The target was a nucleotidyltransferase family protein from Verrucomicrobiota.

Target sequence: MGLSKDWREFLELLNSRGVDYVIVGAHSLALHGRPRYTGDLDILVRSTPENARMLVDILNEFGFAASGFKESDFLKAEQLIQLGRAPTRIDLLTSISGVSSEEAFATKVSAELDGISVFVLAKDALIRNKRAVGRPQDLADLDVLDS

Starting nanobody binder, numbered sequentially along its chain: QVQLQESGGGLVQAGGSLRLSCAASGGVSSLGFMAWFRQAPGKAREFAAGIDLRGGITDYEDSVKGRFTISRDNAKNTMYLQMNSLKPEDTAVYYCAAIAPRRSSGDLGGLIYAYWGKGTQVTVSS

Predicted complex (target, then binder):
């Protein structure tokens, strides 16, 4: 099963605008070589003024202009910006547990997701992130990564 | 600020029909796409039907094709779902979803919708 078309469209916008981002969560697990279950698309974004401006422009272009997102929403740590609801949702994060943003971006790796070049959280960082979050699904994900 | 209000749900016998309505309000001057999603007890929410409000292009989940018809009232910010030949497996909460105009690849079930209603229950008895 390929990506939702809107997930694909969003990733293509991020790439074409030069947004600095890292795929995290369930889709980063799949990109490290294990079968996975379909989940939300989780994206860590770098908190810089340039990134924040580009993200607001993308969200406006993506139909969220009336939702009131501002650059400041992307410049604070510990923000979760949810676009949509299940079954097609994107979560934009300005930080993740267990891994500093500096490390996440310094160690990000290139990958291909459904034919799109993307950046993904490094495997060691993903393991630390999953361990730090520690929900039942995150702990199950560790078993997949360690095997 | 955009609010979506579903109506028209209820209890119906298998083989029967219902018409759902979704009215949009709250200051958004126009919408570009609207859709119905449904969620049966204990199951994931799934796309049922969608409409591109500018071009009239529609999209349907396979399980409802030929039985459900999505439409809109051009004079109102209102979308309808005509549900015919209802089956017990159509029992679900039906949610209206919408988003302002934007580019689209044509897969209306794969769009990320910004605005959501609270849902209306449809129960189909055997």
């Amino acid at each position: 099963m390929g990506l939702s078309k809107d997930w694909r469209e969003f990733l293509e916008l991020l790439n074409s605008r030069g947004v600095d981002y890292v795929i995290v969560g369930a889709h980063s697990l799949a990109l490290h070589g294990r079968p996975r279950y379909t989940g939300d698309l989780d994206i860590l974004v770098r908190s810089t003024p340039e990134n924040a401006r580009m993200l607001v422009d993308i969200l406006n272009e993506f139909g969220f202009a009336a939702s009131g997102f501002k650059e400041s929403d992307f410049l604070k740590a510990e923000q979760l910006i949810q676009l949509g609801r299940a079954p097609t949702r994107i979560d934009l994060l300005t930080s993740i547990s267990g891994v500093s943003s500096e490390e996440a971006f310094a160690t990000k790796v290139s990958a291909e997701l459904d034919g799109i070049s993307v950046f993904v959280l490094a495997k060691d960082a993903l393991i630390r992130n999953k361990r730090a979050v520690g929900r039942p699904q995150d702990l199950a994900d560790l078993d997949v990564l360690d095997s | 600020q955009v609010q979506l209000q579903e109506s028209g749900g209820g209890l119906v016998q298998a083989g029967g029909s219902l018409r759902l309505s979704c009215a949009a309000s709250g200051g958004v001057s126009s919408l570009g796409f609207m859709a119905w999603f449904r969620q049966a007890p204990g199951k994931a929410r799934e796309f049922a039907a969608g409409i591109d409000l500018r071009g009239g292009i529609t999209d349907y989940e396979d399980s409802v094709k030929g039985r459900f018809t999505i439409s809109r009232d051009n004079a109102k910010n209102t979308m309808y779902l005509q549900m015919n030949s209802l089956k017990p497996e159509d029992t679900a909460v039906y949610y209206c979803a919408a988003i302002a105009p934007r580019r689209s690849s044509g897969d209306l079930g794969g769009l990320i919708y910004a605005y959501w209603g609270k849902g209306t229950q449809v129960t189909v008895s055997s």

All structures and binding effects were computational predictions, with nothing measured experimentally.

Trial 1 made the swap Ala114Ser in the binder's third complementarity-determining region (CDR3), and the predicted effect on affinity was detrimental. Both alanine and serine lay against target Phe64, and binder Arg102 gained a salt bridge to target Glu9. A polar hydroxyl probably suited the aromatic ring less well than a plain methyl group did. The starting design remained the parent sequence.

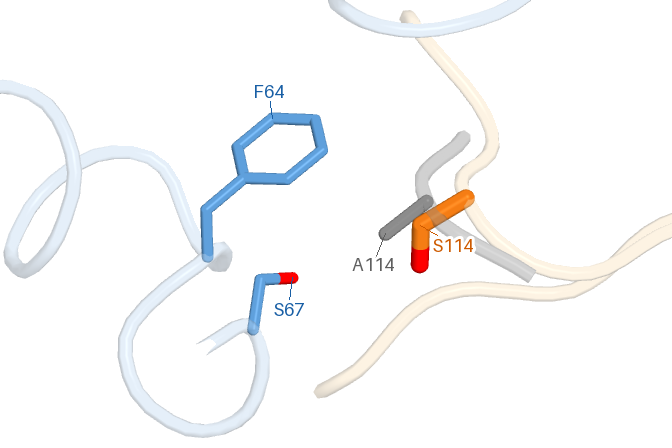
Ala114Ser beside target Phe64 and Ser67, with the old side chain gray, the new one orange and target residues blue. Dashes in these pictures mark polar contacts in a single prediction; the text follows the consensus of the predictions, so the two can differ.

Trial 2 combined a CDR2 swap with two in CDR3, Arg54Glu + Arg103Ser + Leu111Ile, and modelled engagement of the target persisted essentially unchanged. Position 54 made no lasting contact either way. Ser103 gave up arginine's salt bridge to target Glu9, and Ile111 only grazed target Asp6 and Thr88, whereas leucine had rested against Asp6. Binder Asp107 also left target Lys5. New contacts, from binder Arg45 to target Arg85 and Ala86 and from binder Tyr115 to target Ala66, may have offset these losses. The swaps were not kept.

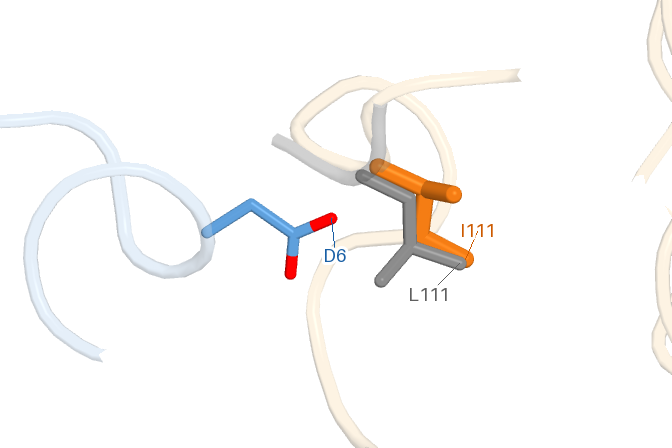
Leu111Ile beside target Asp6.

In trial 3 the binder underwent Gly110Pro in CDR3, and its complex was predicted to form far less readily. Gly110 had hydrogen-bonded through its backbone to target Ser4, but the variant could not be placed reliably on the target. Proline lacks an amide hydrogen and restricts the backbone, so the loop may have needed glycine's flexibility or small size here. Glycine was retained.

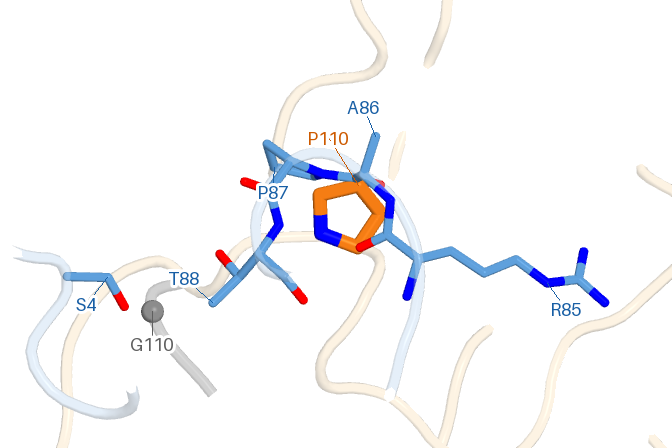
Gly110Pro laid onto the parent's pose, near target Ser4 and Arg85 to Thr88.

Trial 4 introduced Ser105Thr in CDR3, with no appreciable effect on affinity expected. Serine had rested against target Lys5, whereas threonine, which keeps the hydroxyl and adds a methyl group, only brushed it. The lighter contact apparently mattered little, and the parent sequence stood.

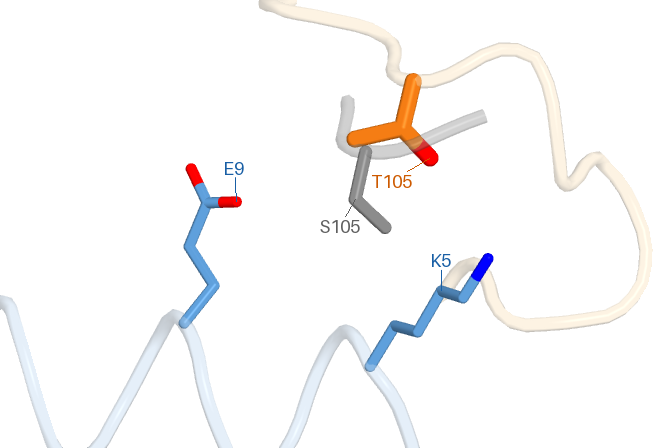
Ser105Thr with target Lys5 and Glu9.

Trial 5 tested Asp107Arg + Gly109Leu + Leu111Tyr in CDR3, and predicted engagement waned sharply. In the parent, Asp107 had leaned on target Lys5, Gly109 had skimmed target Thr88, and Leu111 had lain against target Asp6. No dependable arrangement emerged for the variant. A positive charge beside lysine or extra bulk in the loop could have been responsible, but the swaps could not be judged separately, and all were discarded.

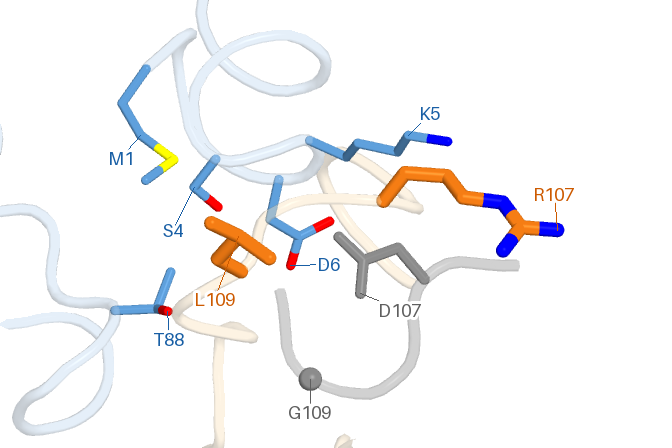
Gly109Leu and Asp107Arg laid onto the parent's pose, near target Ser4, Lys5, Asp6 and Thr88.

With Arg102Gln + Arg103Thr + Gly110Leu in trial 6, the complex was expected to form much less readily. The two CDR3 arginines had made salt bridges to target Asp6 and Glu9, respectively, and Gly110 had bonded to target Ser4. The variant's placement was uncertain. Removing both charges opposite an acidic patch was one plausible cause, and enlarging the glycine was another. The parent sequence was kept.

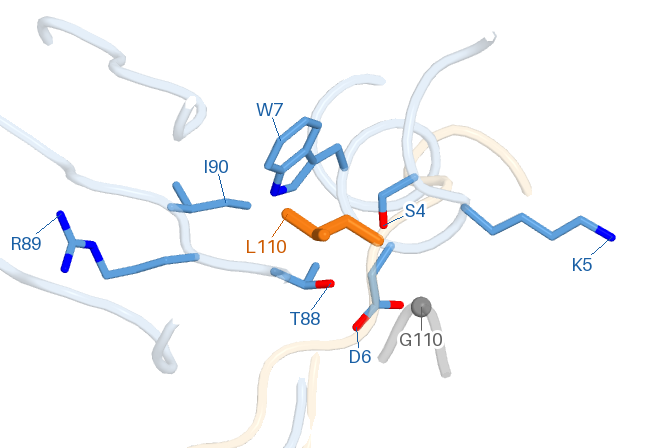
Gly110Leu superimposed on the parent's pose, among target Ser4 to Trp7 and Thr88 to Ile90.

Trial 7 made the CDR3 swap Tyr113Asp, whose computed effect on affinity was severely detrimental. Tyrosine had made only glancing contact with target Gly84 and Arg85, yet the variant had no trustworthy docked position. Such light contacts did not explain the loss, although the ring may have supported the loop's own shape. Tyrosine stayed.

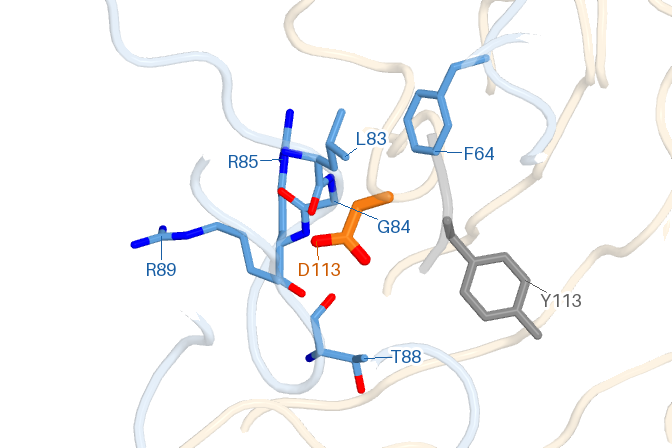
Tyr113Asp laid onto the parent's pose, near target Phe64, Gly84, Arg85 and Thr88.

In trial 8, modelled engagement by the Gly106Asp variant persisted much as before. Neither residue at this CDR3 position held a contact with the target, which probably explained why a new charge was tolerated. Binder Arg102 gained a salt bridge to target Glu9 without evident benefit, and the swap was not carried forward.

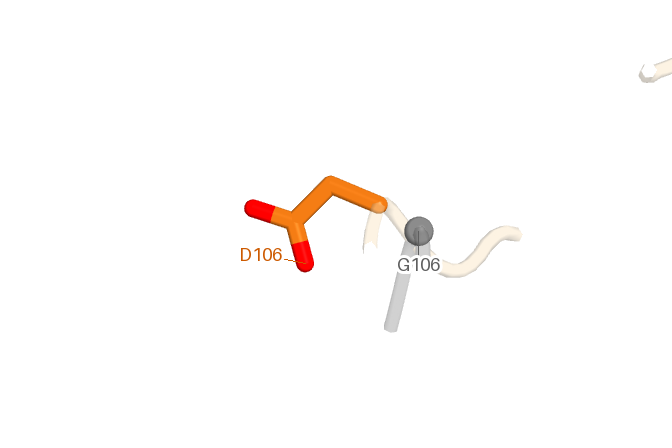
Gly106Asp, with no target residue near enough to be drawn.

When the binder underwent Arg102Trp in trial 9, its complex was predicted to form less readily. Arginine had paired with target Asp6 and lain against target Phe62. Tryptophan touched target Asp6, Glu9 and Phe62 but could form no salt bridge. Elsewhere, binder Tyr115 reached target Ala66, while binder Asp107 lost target Lys5. The acidic surface seemed to favor a complementary charge over a broad ring, and arginine was retained.

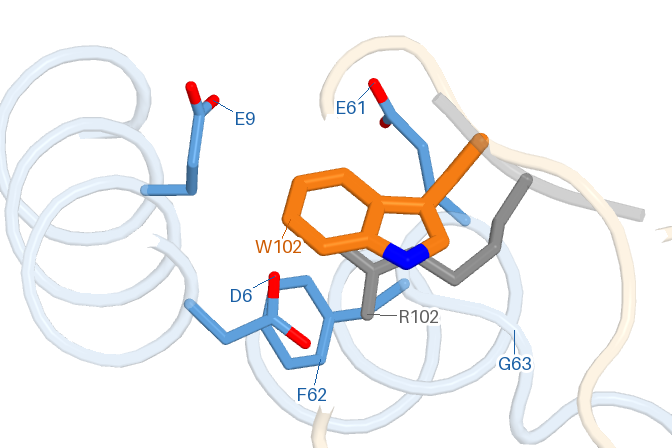
Arg102Trp with target Asp6, Glu9, Glu61, Phe62 and Gly63.

Trial 10 made the CDR3 swap Ile112Val, and the predicted effect on affinity was beneficial. Valine preserved the backbone hydrogen bond to target Asp6 and the packing against target Asp6, Phe62, Phe64, Leu83, Thr88 and Ile90. Its binder neighbor Leu111 gained contact with target Lys5 and a backbone hydrogen bond to target Thr88. Being one carbon smaller, valine may have let the loop settle more closely into this largely hydrophobic pocket. The variant became the parent sequence.

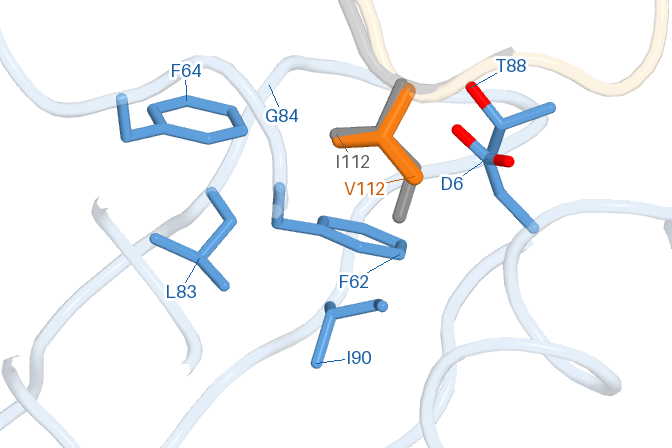
Ile112Val among target Asp6, Phe62, Phe64, Leu83, Thr88 and Ile90.

Trial 11 tested Tyr113Val, and computed engagement waned greatly. Tyrosine had only brushed target Phe64, Gly84, Arg85 and Thr88, and the variant could not be positioned with confidence. Since neither aspartate nor hydrophobic valine could stand in for it, a structural role for the large aromatic side chain seemed more likely. The swap was rejected.

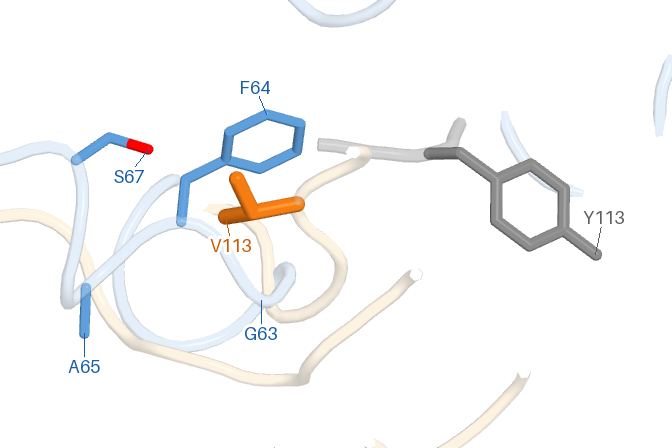
Tyr113Val laid onto the parent's pose, with target Gly63, Phe64, Ala65 and Ser67.

With Ile99Arg in trial 12, the complex was expected to form more readily. Isoleucine, near the start of CDR3, had rested on target Gly63 and Phe64. Arginine instead made a salt bridge to target Asp6 and a hydrogen bond to the backbone of target Phe62. Its long, positively charged side chain reached polar partners that apparently outweighed the lost packing. Arg99 joined Val112 in the parent sequence.

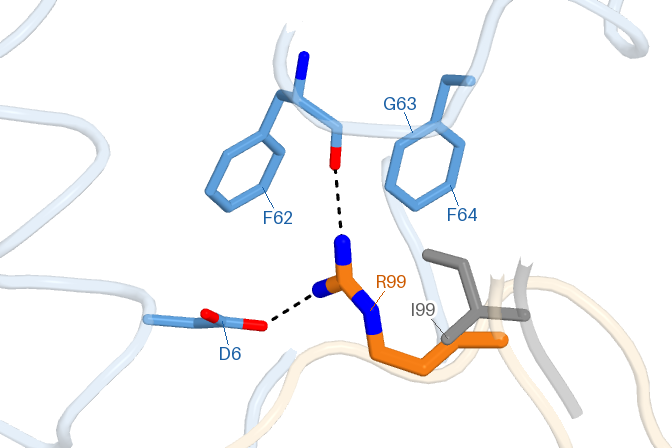
Ile99Arg with target Asp6, Phe62, Gly63 and Phe64.

Trial 13 combined Ser104Glu + Asp107Glu + Tyr113Asp in CDR3, with a strongly detrimental predicted effect on affinity. Ser104 had grazed target Lys5, Asp107 had leaned on it, and Tyr113 had skimmed target Gly84 and Arg85. The variant yielded no reliable complex. Tyr113Asp had been very damaging alone and might have sufficed here, so little could be learned about the glutamates. None of the swaps was kept.

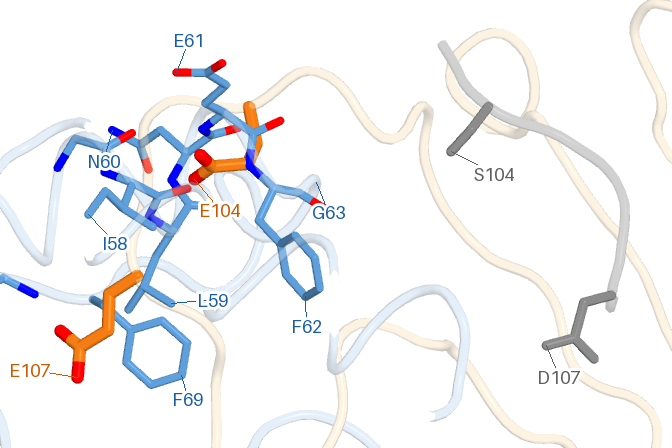
Asp107Glu and Ser104Glu superimposed on the parent's pose, near target Asp57 to Gly63.

In trial 14, modelled engagement by the Ser104Asn variant waned markedly. Serine had scarcely touched target Lys5, and asparagine held no contact, but the binder shifted on the target. Binder Ala100, Arg102 and Arg103 gained hydrogen bonds to the target backbone at Gly63, Phe62 and Glu61, respectively. Meanwhile, binder Arg99 lost its salt bridge to target Asp6, and the binder's framework residues Phe37 and Arg45 parted from target Pro87 and Ala86. The local contacts did not reveal why so modest a swap moved the binder. Serine was retained.

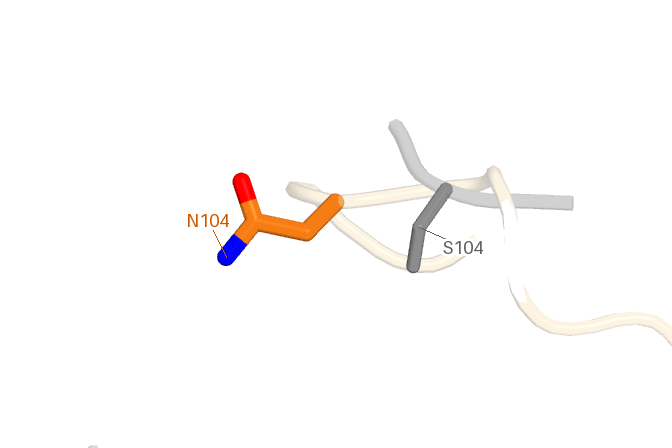
Ser104Asn with the old binder laid onto the new pose and no target residue close enough to draw.

In trial 15 the binder underwent Arg102Ser + Gly110Glu + Tyr115Gln, all in CDR3, and its complex was predicted to form far less readily. In the parent, Arg102 had paired with target Glu9, Gly110 had shared a backbone-to-backbone hydrogen bond with target Asp6, and Tyr115 had grazed target Ala66. The variant's position was unresolved. Losing a positive charge and adding a negative one probably suited the acidic patch poorly, although no single swap could be blamed. The parent sequence stood.

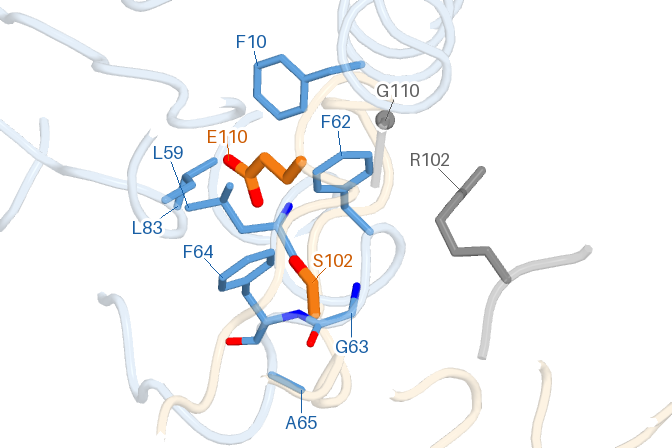
Gly110Glu and Arg102Ser laid onto the parent's pose, near target Phe10, Phe62, Phe64 and Leu83.

Trial 16 introduced Gly106Asp + Leu111Val + Tyr115Gly, and the expected effect on affinity was highly detrimental. Leu111 had lain against target Lys5 and Asp6 while its backbone bonded to target Thr88. Gly106 and Tyr115 had lightly touched target Lys5 and Ala66, respectively. No convincing placement was found for the variant. Because Gly106Asp had been tolerated in an earlier parent, suspicion fell more on the shortened leucine or the missing tyrosine ring. All three swaps were dropped.

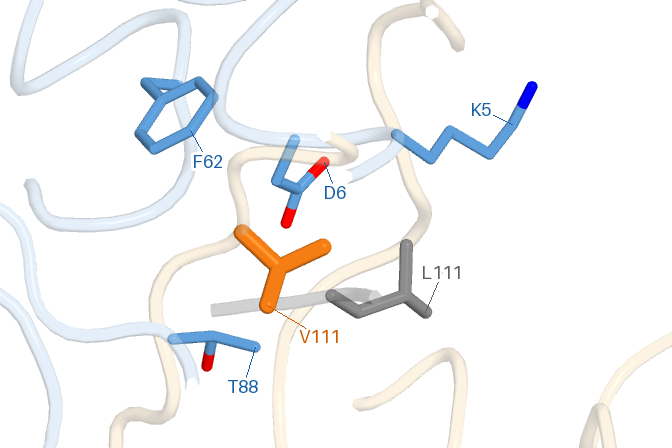
Leu111Val laid onto the parent's pose, with target Lys5, Asp6, Phe62 and Thr88.

Trial 17 tested Gly55Ser + Pro101Tyr + Ser105Thr, and predicted engagement intensified. Positions 55 in CDR2 and 101 in CDR3 made no lasting target contact before or after. Thr105 settled against target Lys5, which serine had only brushed in this parent, and binder Arg45 no longer sat close to the like charge of target Arg85. Ser105Thr alone had been neutral earlier, so the gain could not be assigned to it, and replacing proline might also have adjusted the loop. All three swaps entered the parent sequence.

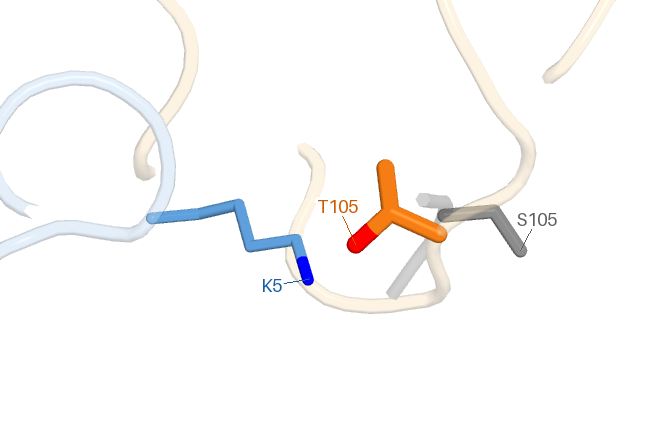
Ser105Thr beside target Lys5.

With Arg102Tyr + Gly110His + Val112Ile in trial 18, the complex was expected to form much less readily. Tyr102 touched target Glu9, Glu61 and Phe62 but lacked arginine's salt bridges to the glutamates and its hydrogen bond to the Glu61 backbone. His110 merely rested on target Ser4, where glycine's backbone had bonded to Ser4, Lys5 and Asp6. Ile112 kept the pocket contacts and added target Trp7. Binder Asp107 lost target Lys5, and binder Leu111 lost its contact with target Asp6 and its bond to target Thr88. Added packing seemed a poor exchange for this polar network, and the swaps were rejected together.

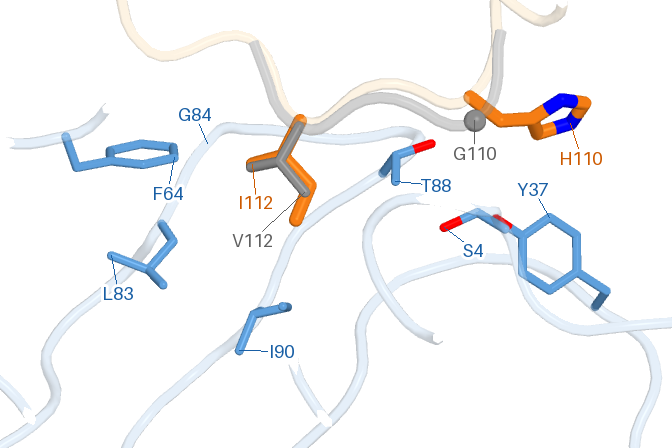
Val112Ile and Gly110His with target Ser4, Phe64, Leu83, Thr88 and Ile90.

The best design overall came from trial 17 and carried Gly55Ser + Ile99Arg + Pro101Tyr + Ser105Thr + Ile112Val. It was predicted to bind far better than the starting design, through a confidently modelled interface.

Final sequence: QVQLQESGGGLVQAGGSLRLSCAASGGVSSLGFMAWFRQAPGKAREFAAGIDLRSGITDYEDSVKGRFTISRDNAKNTMYLQMNSLKPEDTAVYYCAARAYRRSTGDLGGLVYAYWGKGTQVTVSS

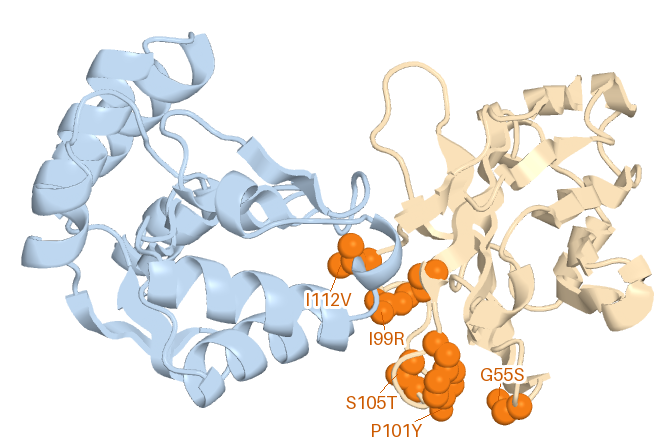
The whole final complex, with the target pale blue, the binder pale orange and side chains differing from the start as orange spheres.

Against this target, the predictions favored a CDR3 that combined a compact hydrophobic anchor with positive charges. Valine did better than isoleucine at binder position 112, in the pocket lined by target Phe62, Phe64, Leu83 and Ile90, and alanine did better than serine at 114, beside target Phe64. Arginine suited position 99, opposite target Asp6, and position 102, opposite target Glu9 and Glu61. Binder Gly110, Leu111 and Val112 supplied backbone hydrogen bonds to target Ser4, Lys5, Asp6 and Thr88, while binder Thr105 and Asp107 lay against Lys5. From the framework, Phe37, Arg45 and Trp116 met the target loop from Arg85 to Pro87, although they were never varied.

The predictions argued against removing the charge at binder position 102 or adding a side chain at Gly110, where every variant fared far worse, though only proline was tested alone. They also disfavored replacing Tyr113 or putting asparagine at 104, so even residues that hardly touched the target could be worth preserving.